Antibody Fv variants against a bacterial rhodanese-related sulfurtransferase

The target was a bacterial rhodanese-related sulfurtransferase.

Target sequence: MYLLAMVMKQITVDIFEWLQNWYKKQCDGDWEHLYGIKIENIDNPGWSVSVDLIDTALTNRAFEKIQYDHGDDNWLICQVKDNKFEGAGDSDKLVEILSMFKQWVDNS

Starting Fv: VH: EVQLVESGAEVKKPGSSVKVSCKASGGNLKNLFVSWVRQAPGQGLEWMGRIFLHFDLARYAQKFQGRVTITADESTSTAYMELSSLRSEDTAVYYCARDNYLAGGYVLDYWGQGTTVTVSS VL: QSALTQPASVSGSLGQSVTISCTGTSSEFENLDFVSWYQQHPGKAPNLMIYDSNRASGVSNRFSGSKSGNTASLTISGLQAEDEADYYCSSSLPNTGAVFGGGTKLTVL

Co-folded model of the target and the binder:
């Protein structure tokens, strides 16, 4: 019981700590005043994530769109468009969206 | 307050296609879901599909799978419904409506004015 | 056939009450967890009136919704001439989307 819950909690903490560190690496005195990361909720309910890529190492880097729809409780889309990483999904998809971003960053 | 304005009435021949537009304004349009619902003369309401506008991500009712294409242009905040291989039975008013989640369920809480499509031979 | 069944018509006199039923007829609707109600006047778009037991913004407290088992009900008290319209119930299925009842024409006598 607690071991599985602790592993799931550790994975969540690691992805947000990773995101914090990625953000810090973009901070150069200019980027953090113009750009950033947005995480918000959407109407049908779920998550939307947007990460500005302008003036980062990811500018103009290709991303293969990821999308599936298995009903209201299991859908996700991630893409790069207009120099932003954008993800959306149902209420359970926040960590998965952020993990897609991390995997893309790490596989460069 | 979201407002939805649809394109004007259409008269079409059997076998052709129709594309109805639904322009959204007001509210948070980035998170907008739009459903399409039709109503034949003297008949009830029939859900056709919906789209997540920002991502151009659509879902279709099984009855319309293969004949309907629902798309979006995020830059103009406009959803589109295209119905192909028209038959006289497709004569109806076509509505767009905001698809929202309120009090634990899905509702259509704001409606366009409707677009009349007439298919005549 | 719709998976939500409504009577084709109901009628009532000015000032009285009517109830419009909405009954699930398939296994997916054995218990109606969430039902919404729409009013449609001739030549107009439908308007959301009730979602679950809540009234939509601007809807008179003469309108109320309830549910039990596989049946939901819309009750309109103090009938007025303007209540004469078509009324649709709706619910959602996870793999299908929105489903509407066949509609009920309310006549105010």
């Amino acid at each position: 019981m607690y071991l599985l819950a602790m592993v799931m909690k550790q994975i969540t903490v690691d992805i947000f700590e990773w995101l914090q560190n990625w953000y810090k690496k973009q901070c150069d005195g200019d980027w953090e005043h113009l750009y950033g990361i947005k995480i918000e909720n959407i109407d049908n309910p779920g998550w939307s994530v947007s990460v500005d890529l302008i003036d980062t190492a990811l500018t103009n880097r290709a991303f293969e769109k990821i999308q599936y729809d298995h009903g209201d409780d299991n859908w996700l889309i991630c893409q790069v468009k207009d120099n932003k990483f954008e993800g959306a999904g149902d209420s359970d998809k926040l960590v998965e969206i952020l993990s897609m971003f991390k995997q893309w960053v790490d596989n460069s | 307050e979201v407002q939805l304005v649809e394109s004007g009435a259409e008269v079409k021949k059997p076998g052709s296609s129709v594309k109805v537009s639904c322009k959204a304004s007001g509210g948070n349009l980035k998170n907008l879901f739009v459903s399409w619902v039709r109503q034949a003369p003297g008949q009830g309401l029939e859900w056709m599909g919906r789209i997540f506008l920002h991502f151009d991500l659509a879902r279709y009712a099984q009855k319309f799978q293969g004949r309907v294409t629902i798309t979006a242009d995020e830059s103009t905040s406009t959803a589109y419904m295209e119905l192909s291989s028209l038959r006289s039975e497709d004569t109806a008013v076509y509505y767009c409506a905001r698809d929202n989640y309120l009090a634990g369920g899905y509702v259509l809480d704001y409606w366009g004015q409707g677009t009349t499509v007439t298919v005549s031979s | 056939q719709s998976a939500l069944t409504q009577p084709a018509s109901v009628s009532g006199s000015l000032g009285q009450s009517v109830t419009i039923s909405c009954t699930g007829t398939s296994s997916e609707f054995e218990n109606l967890d969430f039902v919404s109600w729409y009013q449609q006047h001739p030549g107009k778009a439908p308007n959301l009136m009730i979602y679950d037991s809540n009234r939509a913004s601007g809807v008179s407290n003469r309108f109320s919704g309830s549910k039990s088992g596989n049946t939901a009900s819309l009750t309109i008290s103090g009938l007025q001439a303007e209540d004469e319209a078509d009324y649709y119930c709706s619910s959602s299925l996870p793999n299908t989307g929105a489903v509407f009842g066949g509609g009920t024409k309310l006549t105010v006598l």

All structures and binding outcomes here were computed, and none was checked by experiment.

The first candidate carried VH Tyr101Phe (numbering runs sequentially along each chain), and predicted binding went down sharply from the starting design. In CDR-H3, Tyr101 had rested against target Pro45. Phenylalanine removed only the hydroxyl, yet the complex could no longer be modelled reliably. The Pro45 contact alone did not explain that loss.

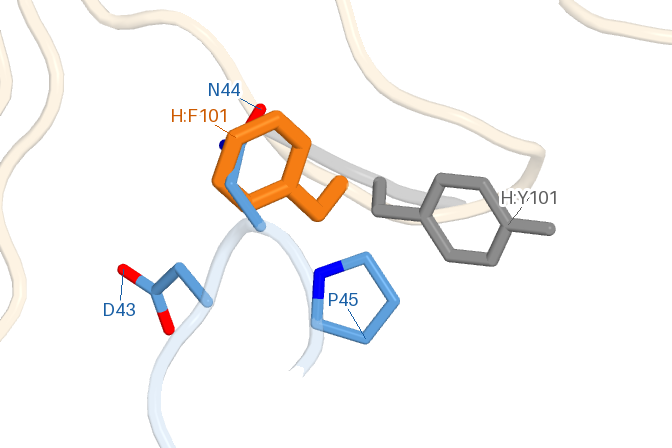
VH Tyr101Phe overlaid on the earlier pose, with the old side chain gray, the new one orange, and target Asp43, Asn44 and Pro45 blue. These views use one predicted model apiece and draw its polar contacts as dashes; the text goes by what most predictions agree on, which may be fewer bonds.

Together, VH Phe52Trp and VH Tyr106Trp greatly lowered predicted affinity. Phe52 in CDR-H2 had touched target Ile42 and Trp75, while Tyr106 in CDR-H3 had met target Asn44, Pro45 and Asp72. No dependable pose emerged. The larger indoles may have crowded these sites, though either replacement could have been responsible.

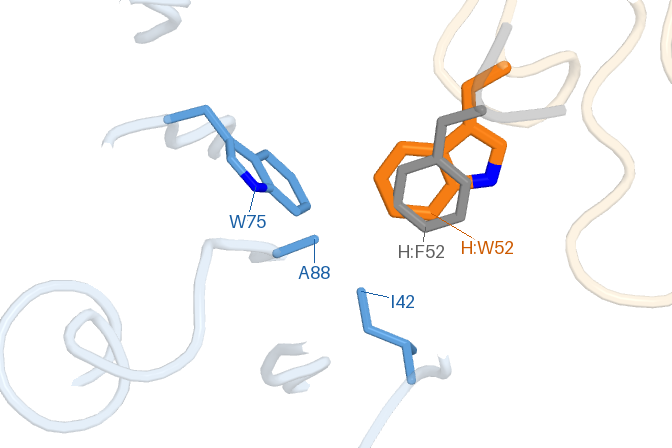
VH Phe52Trp with target Ile42, Trp75 and Ala88.

VH Arg50Phe with VH Phe55Arg, both in CDR-H2, was predicted to be highly detrimental. Arg50 had made a hydrogen bond to target Asn44 and a salt bridge to Asp72, and Phe55 had covered target Ile77, Gln79, Glu86 and Ala88. The new arrangement was uncertain. Removing a paired charge and putting a charge on a partly hydrophobic patch were both plausible costs.

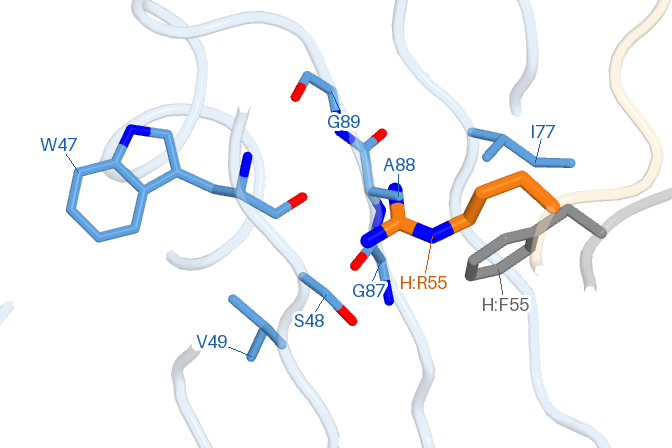
VH Phe55Arg overlaid on the earlier pose, with target residues including Trp47, Ile77 and Ala88.

The computed result for VH Phe55Leu was a steep decline, with no reliable placement on the target. Leucine kept the position hydrophobic, which suggested that the strand surface around target Ile77 and Ala88 also needed the breadth of a flat ring.

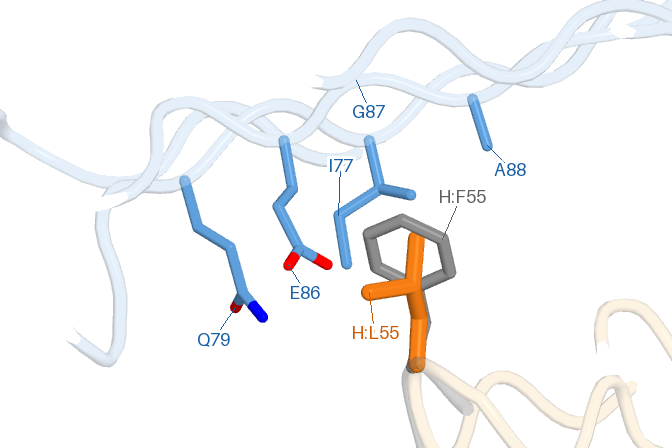
VH Phe55Leu with target Ile77, Gln79, Glu86 and Ala88.

Predicted affinity after VH Leu57Phe turned out much higher. Leucine at this CDR-H2 position had lain against target Trp75 and Ile77. Phenylalanine kept both and also reached target Gln67 and Asp69, so the gain probably came from covering more of the strand surface. This candidate became the working design.

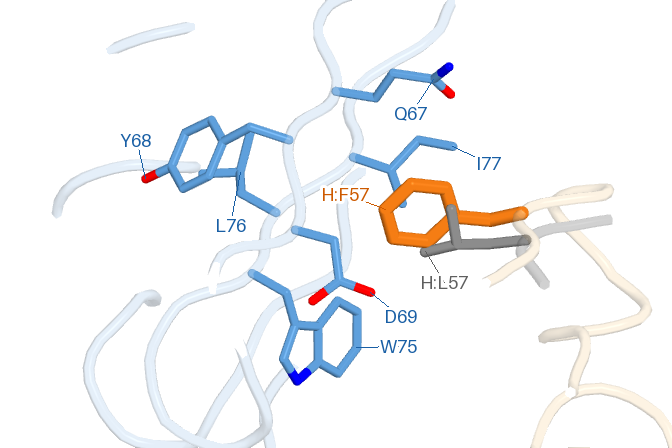
VH Leu57Phe with target Gln67, Asp69, Trp75 and Ile77.

With VH Phe33Tyr, modelled binding fell far below that of the working design. Phe33 in CDR-H1 had nestled against target Asn44 and Trp75, and the tyrosine version gave no trustworthy complex. The added hydroxyl may have lacked room or a hydrogen-bond partner.

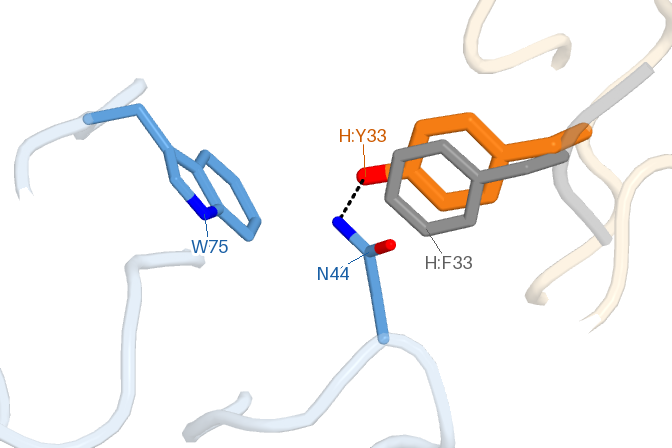
VH Phe33Tyr with target Asn44 and Trp75.

VH Phe33Ser cut predicted affinity heavily and left the binding mode unresolved. Serine was presumably too small to replace the ring against target Asn44 and Trp75. Alongside the tyrosine result, this pointed to a site needing a nonpolar group of about phenylalanine's size.

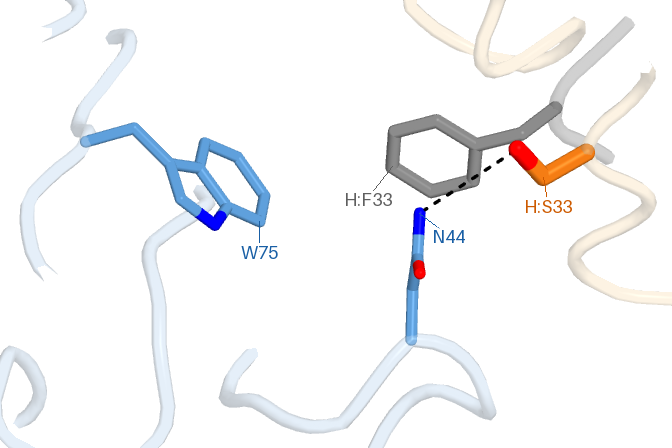
VH Phe33Ser with target Asn44 and Trp75.

Combining VH Tyr106Met and VL Asn95Glu was expected to be very harmful to binding. Tyr106 had leaned on target Asn44 and Asp72, whereas Asn95 in CDR-L3 had only grazed target His70 and Gly71. The candidate had no well-defined pose. Losing the ring could have hurt, as could adding negative charge near target Asp69 and Asp72, but the effects were not separable.

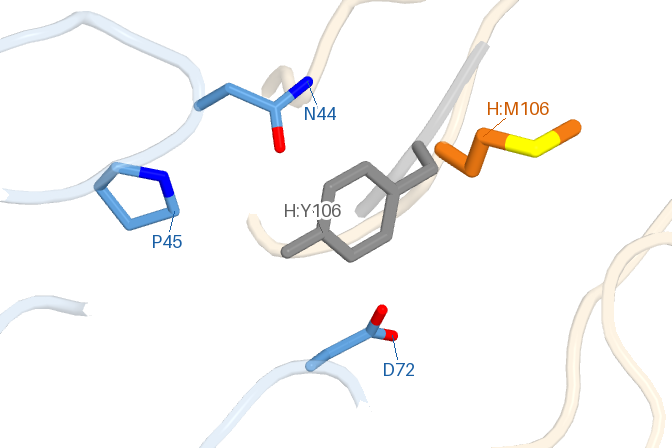
VH Tyr106Met overlaid on the earlier pose, with target Asn44, Pro45 and Asp72.

For VL Asn95Ser, the prediction was a decline from the working design. The shorter serine still brushed target Gly71 but no longer reached His70. Elsewhere, VH Phe52 lost contact with target Ala88, suggesting that this peripheral position influenced how the Fv sat.

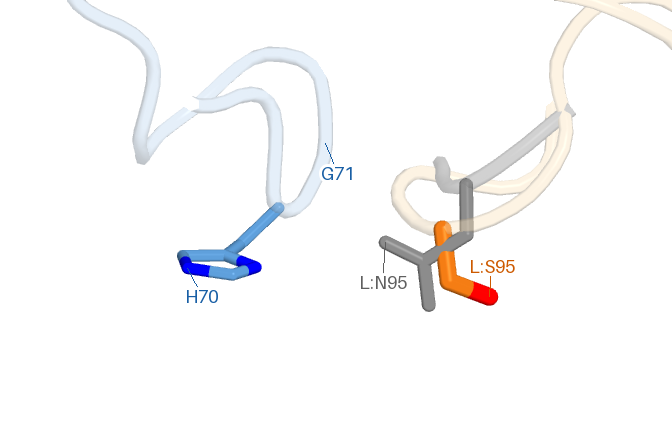
VL Asn95Ser with target His70 and Gly71.

Computed affinity following VH Tyr101Gln came out far lower, and no convincing complex formed. Glutamine could still hydrogen-bond but offered no ring to lay against target Pro45. Since phenylalanine had also fared badly, the position seemed to need both the ring and the hydroxyl of tyrosine.

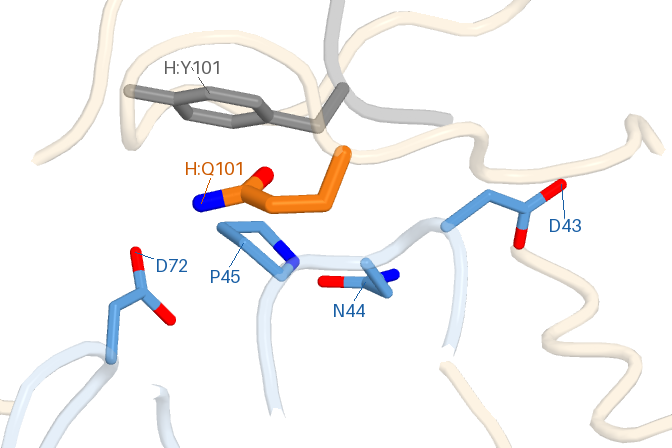
VH Tyr101Gln with target Asp43, Asn44, Pro45 and Asp72.

With VL Asn95Lys, predicted binding went up. Like asparagine, lysine only skimmed target His70 and Gly71, but VH Tyr101 gained a contact with target Asn44. A positive charge may have suited this acidic stretch of the target, although the lysine formed no salt bridge. That reading was compatible with the serine and glutamate candidates. Lys95 joined the working design.

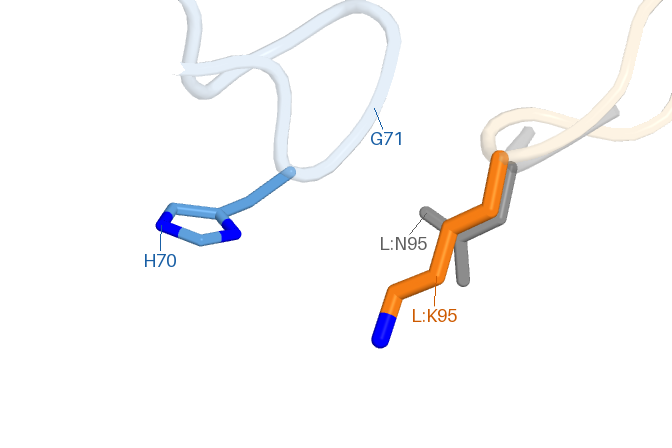
VL Asn95Lys with target His70 and Gly71.

VH Arg50Lys lowered modelled affinity. Arginine had formed a salt bridge with target Asp72, while lysine made only glancing contact with Asn44 and Asp72. VH Tyr101 also lost its contact with target Asn44. Charge alone was apparently insufficient without arginine's longer reach and broad guanidinium group.

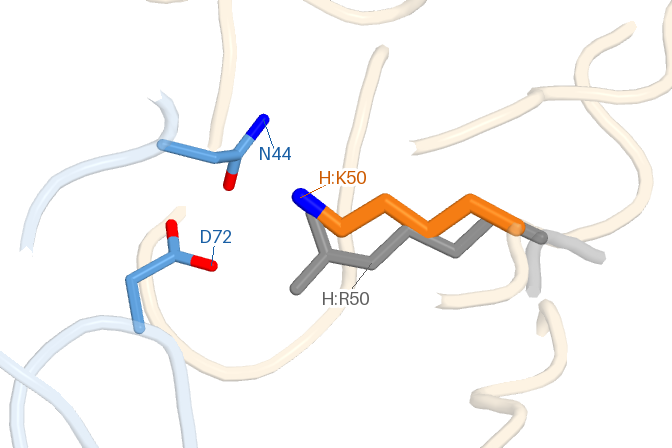
VH Arg50Lys with target Asn44 and Asp72.

VH Asn31Phe together with VH Asp99Ile was predicted to benefit binding. In CDR-H1, Asn31 had touched target Ile42, and phenylalanine spread across Glu40, Ile42 and Ser48. In CDR-H3, the backbone hydrogen bond from Asp99 to target Asn44 gave way to a faint contact from isoleucine. Wider packing could have helped, as could removing a negative charge facing an acidic target, but neither replacement was tested alone. Both were carried forward.

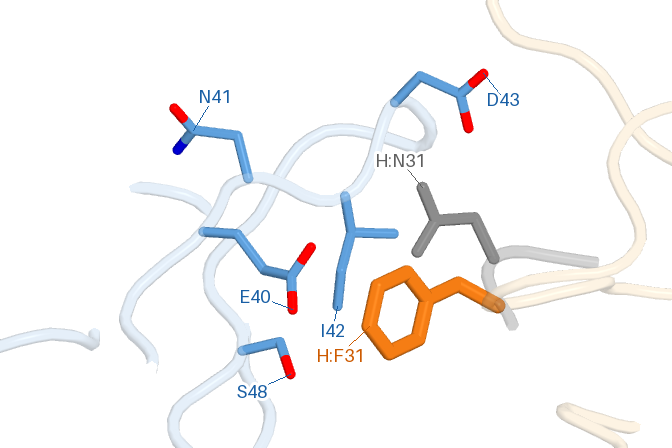
VH Asn31Phe with target Glu40, Ile42 and Ser48.

The prediction for VH Gly105Thr with VL Glu30Ala showed no real departure from the working design. These positions, in CDR-H3 and CDR-L1 respectively, had no persistent contact with the target before or after, which probably explained the tolerance. Neither replacement was kept.

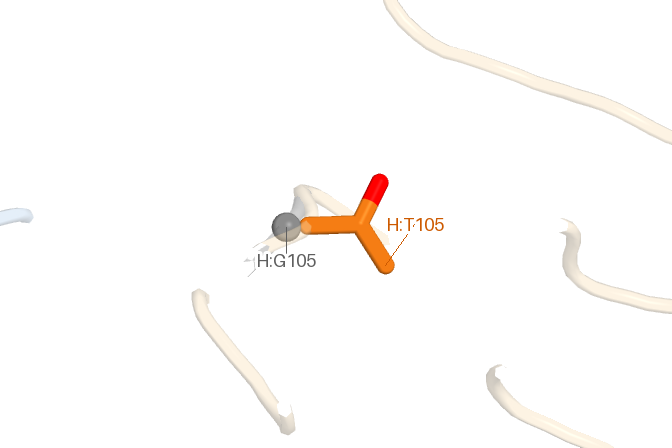
VH Gly105Thr, with no target residue near enough to draw.

Expected affinity after VL Pro94Tyr turned out lower. Pro94 in CDR-L3 had shared a backbone-to-backbone hydrogen bond with target Asp72. Tyrosine instead lay against target Asp73 and hydrogen-bonded to it. Proline's rigidity may have held the loop in position for the backbone bond, and the new contacts apparently did not compensate.

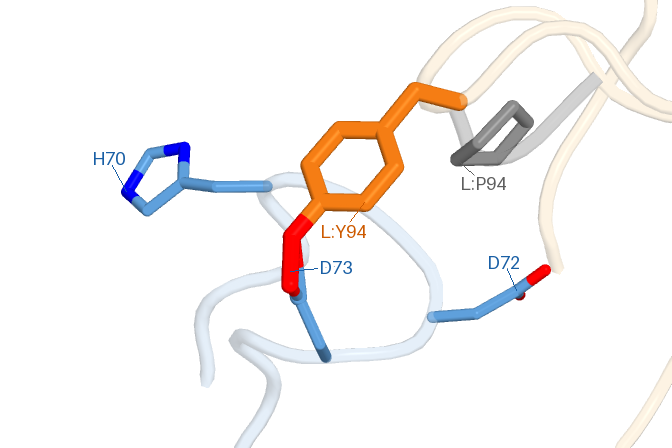
VL Pro94Tyr with target His70, Asp72 and Asp73.

With VH Phe33Thr and VH Arg50Tyr, computed binding dropped steeply. In the working design, Phe33 had contacted target Asn44 and Trp75, and Arg50 had paired with target Asp69. The candidate could not be placed with confidence. Losing the ring and the charge fitted the earlier sensitivity of both positions, though their shares of the loss were unknown.

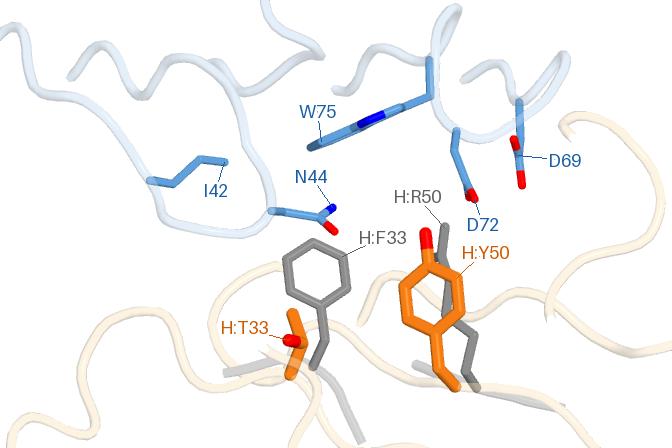
VH Phe33Thr and VH Arg50Tyr with target Ile42, Asn44, Asp69, Asp72 and Trp75.

The best design overall combined VH Asn31Phe, VH Leu57Phe, VH Asp99Ile and VL Asn95Lys. Its interface was modelled confidently, and its predicted binding was far better than that of the starting Fv.

Final Fv: VH: EVQLVESGAEVKKPGSSVKVSCKASGGNLKFLFVSWVRQAPGQGLEWMGRIFLHFDFARYAQKFQGRVTITADESTSTAYMELSSLRSEDTAVYYCARINYLAGGYVLDYWGQGTTVTVSS VL: QSALTQPASVSGSLGQSVTISCTGTSSEFENLDFVSWYQQHPGKAPNLMIYDSNRASGVSNRFSGSKSGNTASLTISGLQAEDEADYYCSSSLPKTGAVFGGGTKLTVL

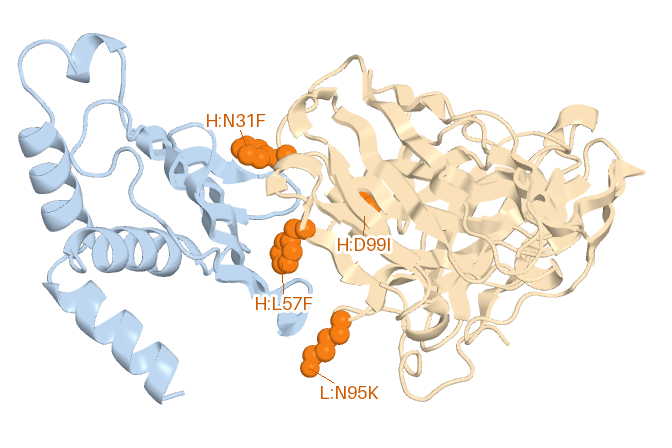
The whole final complex, with the target pale blue, the binder pale orange and side chains that differ from the start as orange spheres.

Overall, the predictions favored aromatic coverage of the target's strands. VH Phe33 and Phe52 met target Trp75, VH Phe55 covered the patch around target Ile77 and Ala88, and VH Phe57 spanned target Gln67, Trp75 and Ile77. VH Phe31, favored in combination with VH Ile99, extended that coverage to target Glu40 and Ser48. At the target's Asn44 and Pro45 loop, the preferred designs kept tyrosines at VH 101 and 106.

Around target Asp69 and Asp72, the predictions favored positive charge, with salt bridges from VH Arg50 and Arg59 and with VL Lys95 nearby. VL Pro94 supplied a backbone hydrogen bond there, while across the interface VH His54, which was never varied, hydrogen-bonded to target Glu86.

The replacements to avoid, by these predictions, were polar residues at VH 33, loss of the ring at VH 55, departures from tyrosine at VH 101 or arginine at VH 50, tyrosine at VL 94 and serine at VL 95. Tryptophans at VH 52 and 106 were disfavored as a pair. Even conservative replacements were costly at the central contacts, so side-chain shape appeared to matter along with charge and hydrophobicity.